Substitutions in a minibinder against a restriction endonuclease

The target is a restriction endonuclease from Methanoculleus bourgensis.

Target sequence: MGFFGKVGDFLNKVDETISSDPHIIGKRFEDHVESLFSTKWFTVVEKTHSAKVNQQRYVESSLNPDLIFRYNGPGGGTFAVECKYRSPASFNKKGMLELFKPGQLERYRKFSVQRNVPVFVIIELDAYAELDDGTMEDGPFMFNIPLSEIRYDALYPSVLEKYERPFNKPFFWKGGQLY

Starting binder sequence: MDDEPISEAEAVRRLRALARRYETSDRRGRREILREMIRILRRMLRRGRHRLIIRLMIRAARRQLRRL

In silico complex, binder last:
């Protein structure tokens, strides 16, 4: 059980009476993330269309990160971005946010080595992200986590807290790191 | 500057008791319970531990309070 155990489960159950289609939320988040990269400084080199519906083509192409960018400014650089949406229901019994299916994390690591590019996992957390804009102090939770900092298929809340960022802040690239 | 600190164990006990009452309460009672849960969670938030989880719980309680 996580920190609050049954109390956390109770509040999640109470909140579950409102739901949005996760596929719509996920696609909107991917578009949102892409929009935070200025076209002056970033070029989309590759874009992997997630095949949410197709008869589950767990082929090599479905294993690629959502986006590969090239930085157009001084020093250059190429990196990949994987976008994930999760609801609070995705926290497991140990209180960790489930993020990767079995084998997926290792496949992204292989991608990173094979393409010689860093990978950043960008996460939106909370079922009401689109309902909370402009009306609450806490907007949707957003995290940018280098793949190199991810050891397990699920993440501890303390790891998420370390990499939290503002939902609407543009991204910038400096020194091989995404900010 | 805060109310006296509340231990994690005491907060959990109070929140569990409120959750049990919630199930048998009418709309007004449920609103008061959610407000009290938020109060307790805010006190816990000032302790600095479990911040993300606590923020998620406050957010869920606020959403439900708006629905009621």
């Amino acid at each position: 059980m996580g920190f609050f155990g049954k109390v956390g489960d109770f509040l999640n159950k109470v909140d579950e009476t409102i739901s949005s289609d996760p596929h719509i939320i996920g696609k909107r988040f991917e578009d949102h993330v892409e929009s935070l990269f200025s076209t002056k400084w970033f070029t989309v080199v590759e874009k992997t269309h997630s095949a949410k519906v197709n008869q589950q083509r767990y082929v090599e192409s479905s294993l690629n990160p959502d986006l590969i960018f090239r930085y157009n400014g001084p020093g250059g650089g190429t990196f990949a971005v994987e976008c994930k949406y999760r609801s609070p229901a995705s926290f497991n019994k140990k209180g960790m946010l489930e993020l990767f299916k079995p084998g997926q994390l290792e496949r992204y690591r292989k991608f990173s080595v094979q393409r010689n590019v860093p990978v950043f996992v960008i996460i939106e957390l909370d079922a009401y992200a689109e309902l909370d804009d402009g009306t609450m102090e806490d907007g949707p939770f957003m995290f940018n986590i280098p793949l190199s900092e991810i050891r397990y298929d699920a993440l501890y809340p303390s790891v998420l807290e370390k990499y939290e960022r503002p939902f609407n802040k543009p991204f910038f690239w400096k020194g091989g790191q995404l900010y | 500057m805060d109310d006296e600190p509340i231990s994690e164990a005491e907060a959990v006990r109070r929140l569990r008791a409120l959750a049990r009452r919630y199930e048998t309460s009418d709309r007004r009672g449920r609103r008061e319970i959610l407000r009290e849960m938020i109060r307790i969670l805010r006190r816990m938030l000032r302790r600095g531990r479990h911040r993300l989880i606590i923020r998620l719980m406050i957010r869920a309680a606020r959403r439900q309070l708006r629905r009621l």

Every structure and binding outcome described here is computed rather than measured.

Trial 1. Is the Glu8Asn/Ile53Met variant predicted to be the better binder? Result: No, it is predicted comparable, and the start remains the working design. In the binder's first helix, Asn8 touches target Phe3 as glutamate did. In its third helix, Met53 takes over isoleucine's contacts with target Phe4, Phe91 and Pro157, a nonpolar patch that apparently accepts either side chain.

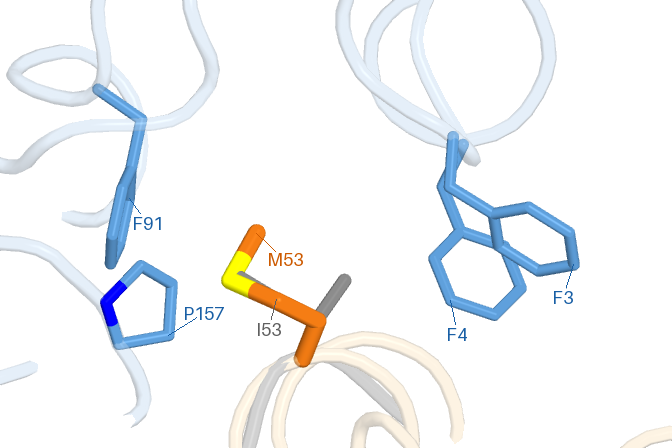
Ile53Met, with the old side chain gray, the new one orange, and target Phe3, Phe4, Phe91 and Pro157 blue. In every panel, a dashed line is a polar contact in that particular model; only those that persist from model to model count as bonds in the text.

Trial 2. Hypothetically, would Arg51Pro/Ala60Gln make binding worse or better? Result: Neither, by prediction, so neither substitution is kept. At the start of the third helix, Pro51 still touches target Glu161 but loses the backbone hydrogen bond to it, consistent with proline's missing amide hydrogen. Gln60 reaches target Leu11 and Pro88 and hydrogen-bonds to Asn12. Gain and loss may cancel.

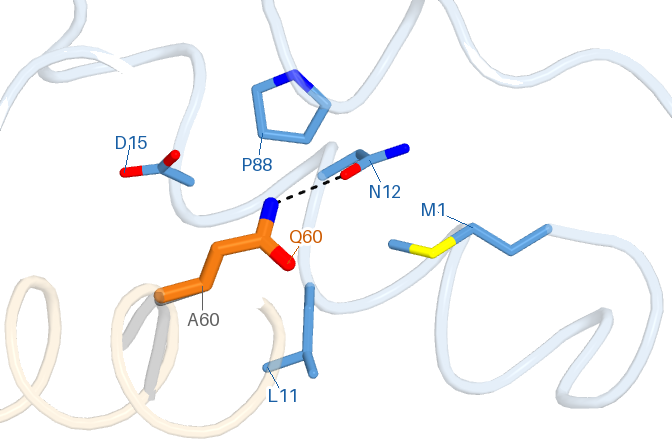
Ala60Gln beside target Leu11, Asn12, Asp15 and Pro88.

Trial 3. Does Leu15Met/Ala60Tyr raise binding? Result: It doesn't; it lowers predicted binding, and the pair is dropped. Binder Leu15, in the first helix, rests against target Val7, whereas methionine finds no lasting partner. Tyr60 adds target Leu11 and Pro88 to alanine's contact with Asp15, but binder Arg55 and Arg59 lose their links to target Asp138. Either substitution could be responsible.

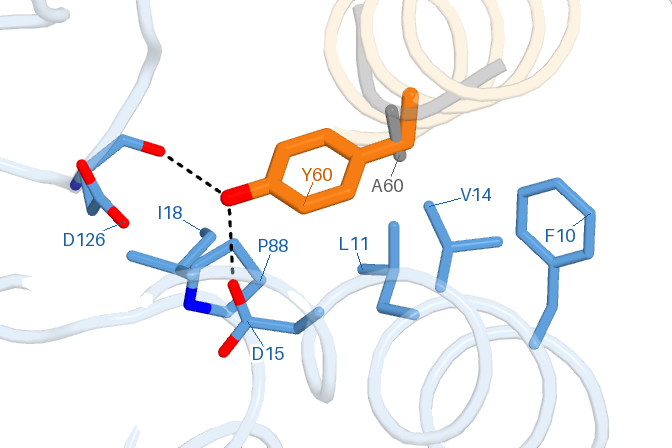
Ala60Tyr among target Leu11, Asp15 and Pro88.

Trial 4. Does Leu52Trp/Ala60Tyr reduce affinity for the target? Result: Yes, predicted affinity seems to fall sharply, and the working design stands. Binder Leu52, early in the third helix, nestles among target Leu125, Phe141, Phe143 and Leu160. The variant cannot be placed reliably, so its contacts are unknown. Since Tyr60 still allowed a defined complex in trial 3, a plausible inference is that tryptophan overfills this pocket.

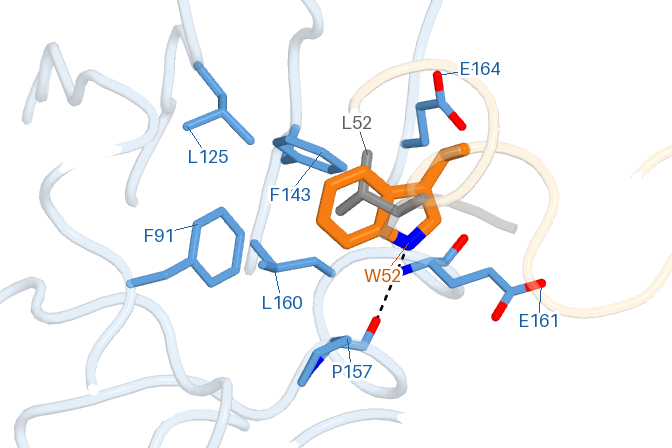
Leu52Trp with target Leu125, Phe143, Leu160 and Glu161.

Trial 5. Suppose Ala9Pro/Met57Tyr/Gln64Ala were introduced. What would happen to binding? Result: Little change is predicted, and none is kept. Binder position 9 makes no consistent target contact either way. In the third helix, Tyr57 retains target Leu11 but exchanges Phe4 and Val7 for Gly8. Ala64 meets target Val14 as glutamine did, suggesting that this contact needs no long side chain.

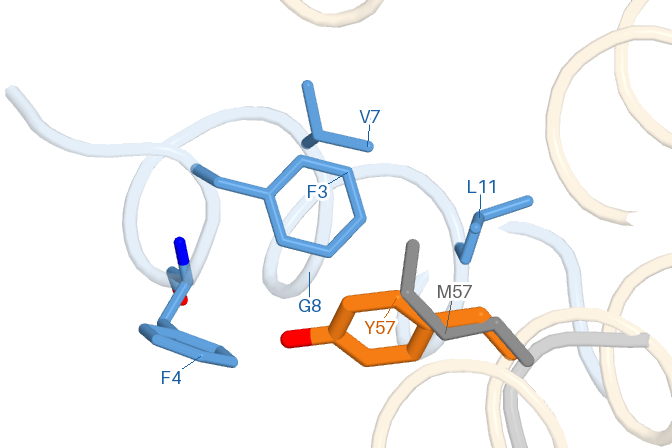
Met57Tyr near target Phe4, Val7, Gly8 and Leu11.

Trial 6. How would you characterise the effect of Met57Tyr/Ala60Gln? Result: Favourable: predicted binding improves, and this becomes the working design. Here Tyr57 holds methionine's contacts with target Phe4, Val7 and Leu11 and adds Gly8, whose lack of a side chain may leave room for a ring. Gln60 hydrogen-bonds to target Asn12 and Asp15, which alanine's methyl cannot do. Each substitution appeared earlier in a neutral variant, so the benefit may depend on their pairing.

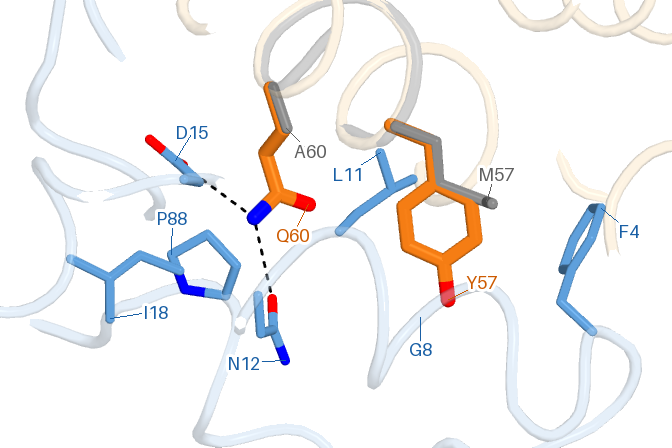
Met57Tyr/Ala60Gln with target Phe4, Gly8, Leu11, Asn12 and Asp15.

Trial 7. Is the Arg16Glu/Ile53Met variant predicted to be the better binder? Result: Yes, it is predicted better, and both substitutions join the working design. Binder Arg16, in the first helix, only grazes target Val7, while Glu16 hydrogen-bonds to the backbone of target Lys6. Met53 has the same partners as isoleucine. The new bond is a tempting explanation, but methionine's flexibility might also improve the fit, and the two effects are not separated.

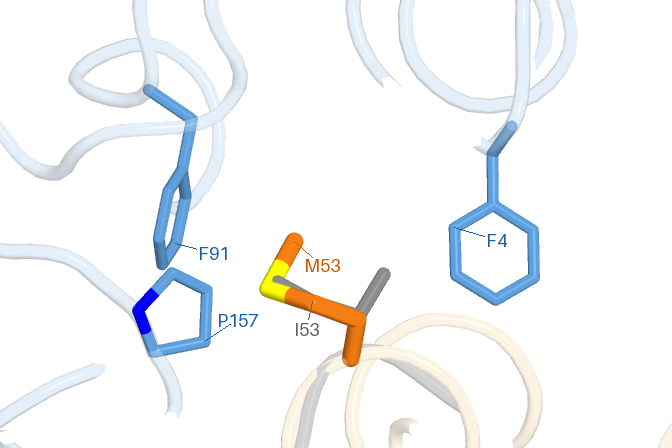
Ile53Met against target Phe4, Phe91 and Pro157.

Trial 8. Would Leu52Gln/Arg66Gly make this binder worse or better? Result: Far worse, by prediction, so it is discarded. No dependable bound arrangement emerges. Glutamine would put a polar amide in the greasy pocket that binder Leu52 fills. Glycine cannot make binder Arg66's salt bridge to target Asp133 and may loosen the third helix. Alongside trial 4, this suggests that Leu52 matters, though it was not changed alone in either.

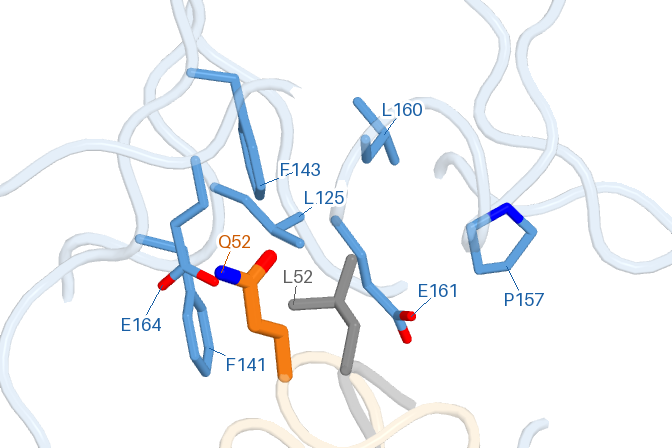
Leu52Gln, overlaid on the earlier design's pose, with target Leu125, Phe141, Phe143 and Leu160.

Trial 9. Does Met53His/Arg63Trp/Arg67Gln raise binding? Result: It doesn't; predicted binding drops greatly, and nothing is kept. Binder Arg63, in the third helix, forms salt bridges with target Asp15 and Asp126. Tryptophan gives these up while lying against target Ile18, Tyr128, Glu130 and Leu131. His53 leaves target Phe4 and bonds to the Gly95 backbone, and binder position 67 stays marginal. Lost charge pairing is a likely cost, and added polarity at position 53 may contribute.

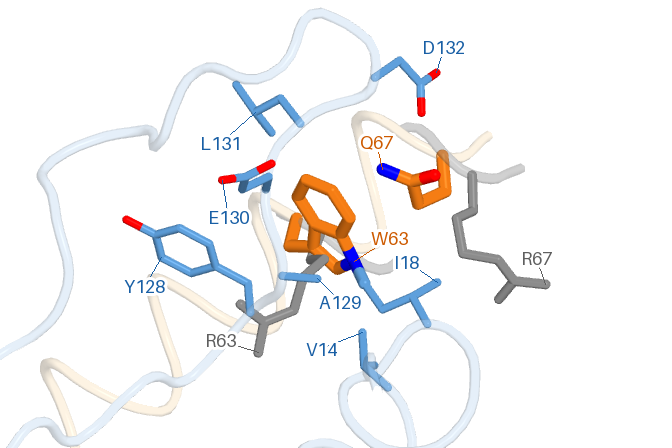
Arg63Trp/Arg67Gln near target Ile18, Tyr128, Glu130, Leu131 and Asp132.

Trial 10. Does Arg55Lys/Arg62Leu/Arg63Ile reduce affinity? Result: Yes, modelled affinity seems to decrease steeply, and the working design stays. Lys55 preserves arginine's contact with target Phe141 and its salt bridge to Glu164, while binder position 62 has no regular partner before or after. Ile63, however, merely brushes target Val14 and cannot pair with the target's aspartates, making it the likeliest cause.

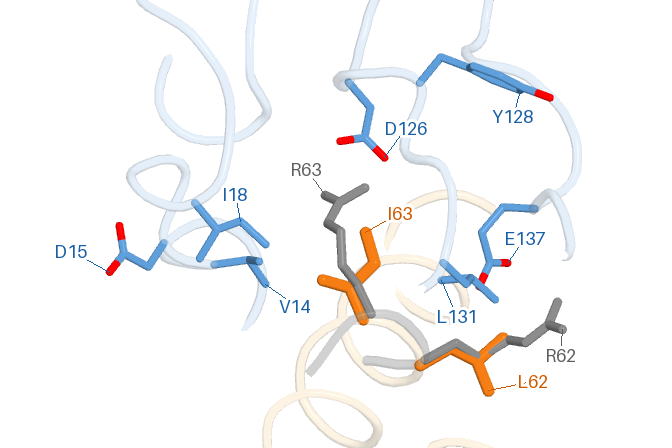
Arg62Leu/Arg63Ile with target Val14, Asp15, Asp126 and Glu137.

Trial 11. Suppose the binder carried His50Tyr/Arg63Asn/Arg66Thr. What would happen to binding? Result: It is predicted to weaken greatly, so the set is rejected. Tyr50, in the loop before the third helix, keeps histidine's contacts with target Phe3 and Phe4. Asn63 retains only target Tyr128, and Thr66 loses the bridge to target Asp133. Short, neutral polar groups seem unable to replace arginine's reach and charge along this acidic surface.

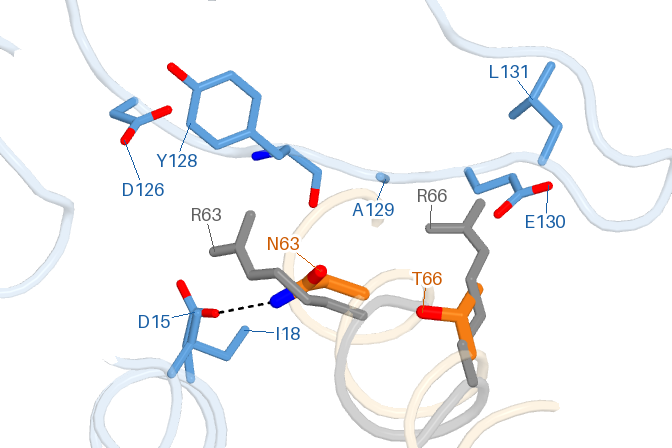
Arg63Asn/Arg66Thr beside target Asp15, Asp126, Tyr128 and Leu131.

Trial 12. How would you describe the effect of Met53Ile/Arg67Phe? Result: Unfavourable: predicted binding suffers, and neither is adopted. The restored Ile53 touches target Phe91 and Pro157 but now misses Phe4. Near the binder's end, Arg67 only skims the target, whereas phenylalanine settles against target Ile18 and Tyr128. New nonpolar contacts thus guarantee no gain, although the cost could come from either position.

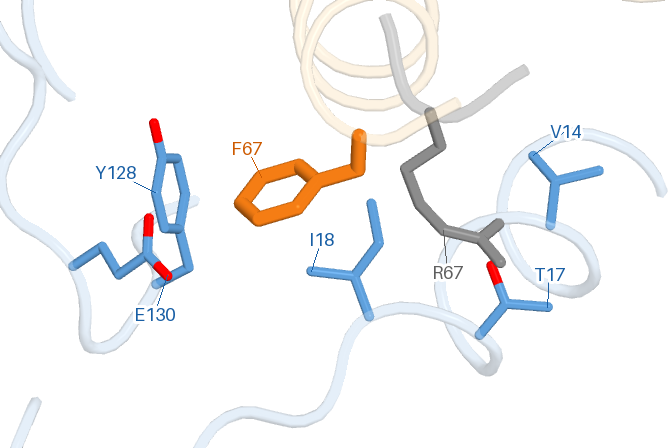
Arg67Phe near target Val14, Thr17, Ile18 and Tyr128.

Trial 13. Is the Arg63Gln/Arg66Ala variant predicted to be the better binder? Result: No, it is predicted far worse and is set aside. The salt bridges to target Asp15, Asp126 and Asp133 vanish, leaving Gln63 against target Ala129 and Ala66 scarcely reaching target Leu131. Aromatic, branched and polar replacements for binder Arg63 have all accompanied large losses. This points to its positive charge, though other substitutions were always present.

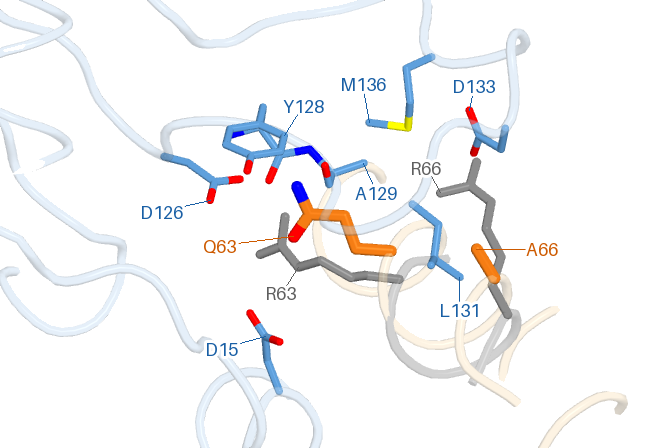
Arg63Gln/Arg66Ala with target Asp15, Asp126, Ala129 and Asp133.

Trial 14. Hypothetically, would Leu15Lys/Arg59Lys make binding worse or better? Result: Worse, according to the prediction, so the working design is unchanged. In the third helix, Lys59 keeps the salt bridge to target Asp126 but loses arginine's contact with target Phe141 and its bond to the Asp138 backbone. Arginine's broad, flat tip may therefore matter beyond its charge. Lys15 brings a charge beside nonpolar target Phe3 and Val7, another possible cost.

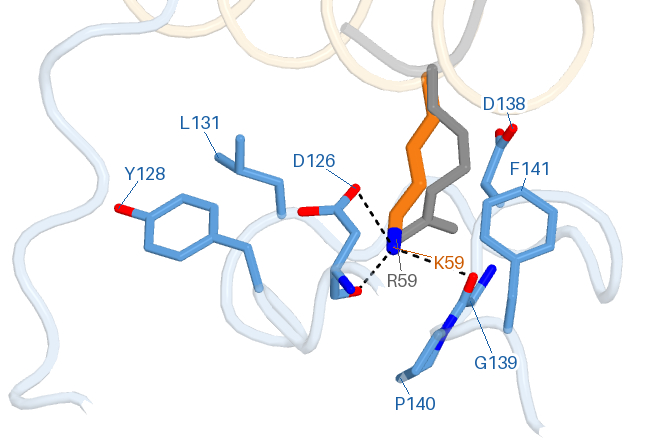
Arg59Lys among target Asp126, Asp138, Gly139 and Phe141.

Trial 15. Does Glu8Ala/Arg28Ala/Gln64Ala raise binding? Result: It does in the prediction, and all three enter the working design. Ala8 still meets target Phe3, Ala64 still meets target Val14, and position 28, in the binder's second helix, stays out of steady contact. Alanine favours helices and suits nonpolar neighbours, but the unchanged contacts do not explain the improvement.

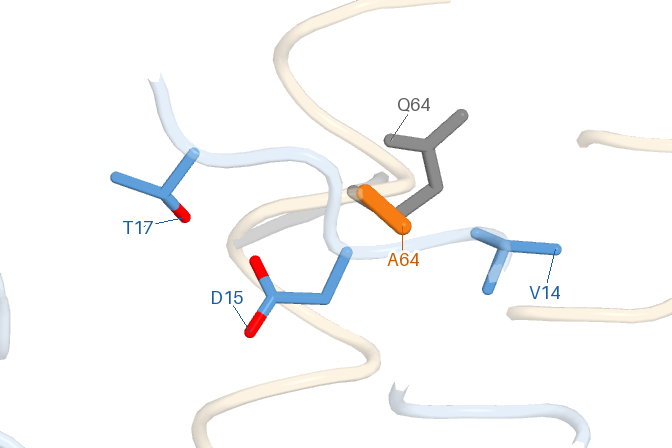
Gln64Ala beside target Val14, Asp15 and Thr17.

Trial 16. Does Ala9Pro/Arg31Lys/Arg49Glu reduce affinity? Result: No, predicted affinity seems steady, and none is carried forward. These positions lie in the binder's first helix, second helix and following loop, and none engages the target consistently before or after. That may be why even a proline and a charge reversal are tolerated.

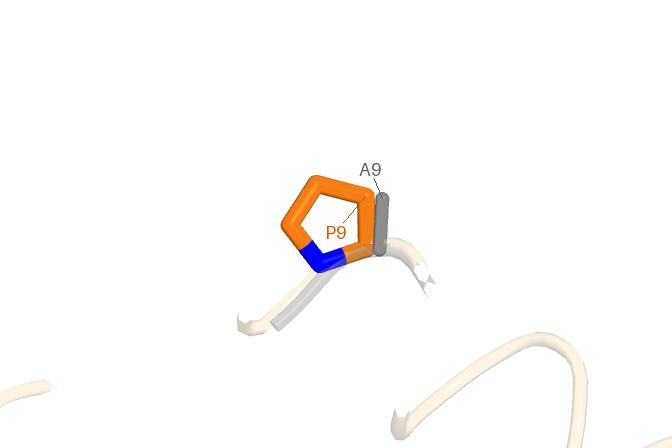
Ala9Pro, with no target residue near enough to be drawn.

Trial 17. Suppose Ile40Val/Arg62Lys were introduced. What would happen to binding? Result: Hardly any change is expected, and the working design stays. Binder position 40, in the second helix, has no stable target contact with either side chain. Arg62 now bridges to target Glu137 and lysine does not, suggesting that this salt bridge contributes little.

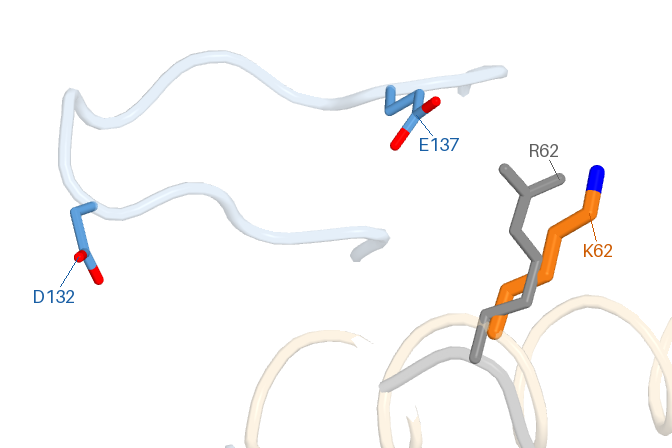
Arg62Lys near target Asp132 and Glu137.

The best design overall comes from trial 15 and is predicted to bind far better than the start, with a confidently modelled interface. It carries Glu8Ala/Arg16Glu/Arg28Ala/Ile53Met/Met57Tyr/Ala60Gln/Gln64Ala.

Final binder sequence: MDDEPISAAEAVRRLEALARRYETSDRAGRREILREMIRILRRMLRRGRHRLMIRLYIRQARRALRRL

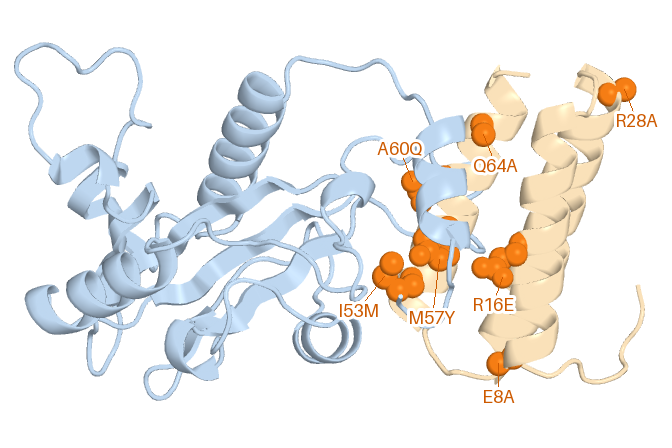
The whole final complex, with the target pale blue, the binder pale orange, and side chains that differ from the start as orange spheres.

What, then, does this target want? The predictions favour a binder whose third helix combines hydrophobic anchors with arginines. Binder Leu52 supplies a medium-sized nonpolar side chain to the pocket lined by target Phe141, Phe143 and Leu160. Binder Met53 and Tyr57 cover the nonpolar surface around target Phe4, Leu11 and Phe91, while Gln60 offers its amide to target Asn12. Binder Arg59 and Arg63 bring long, positive side chains to target Asp126, with Arg63 also reaching target Asp15. From the first helix, Leu15 covers target Val7 and Glu16 bonds to the backbone of target Lys6. Alanine suffices at binder positions 8 and 64.

Because substitutions always came in groups, each preference is an inference. Within that limit, the predictions argue against bulky or polar residues at binder position 52, neutral ones at 63, lysine at 59, tyrosine at 60, and replacing Leu15.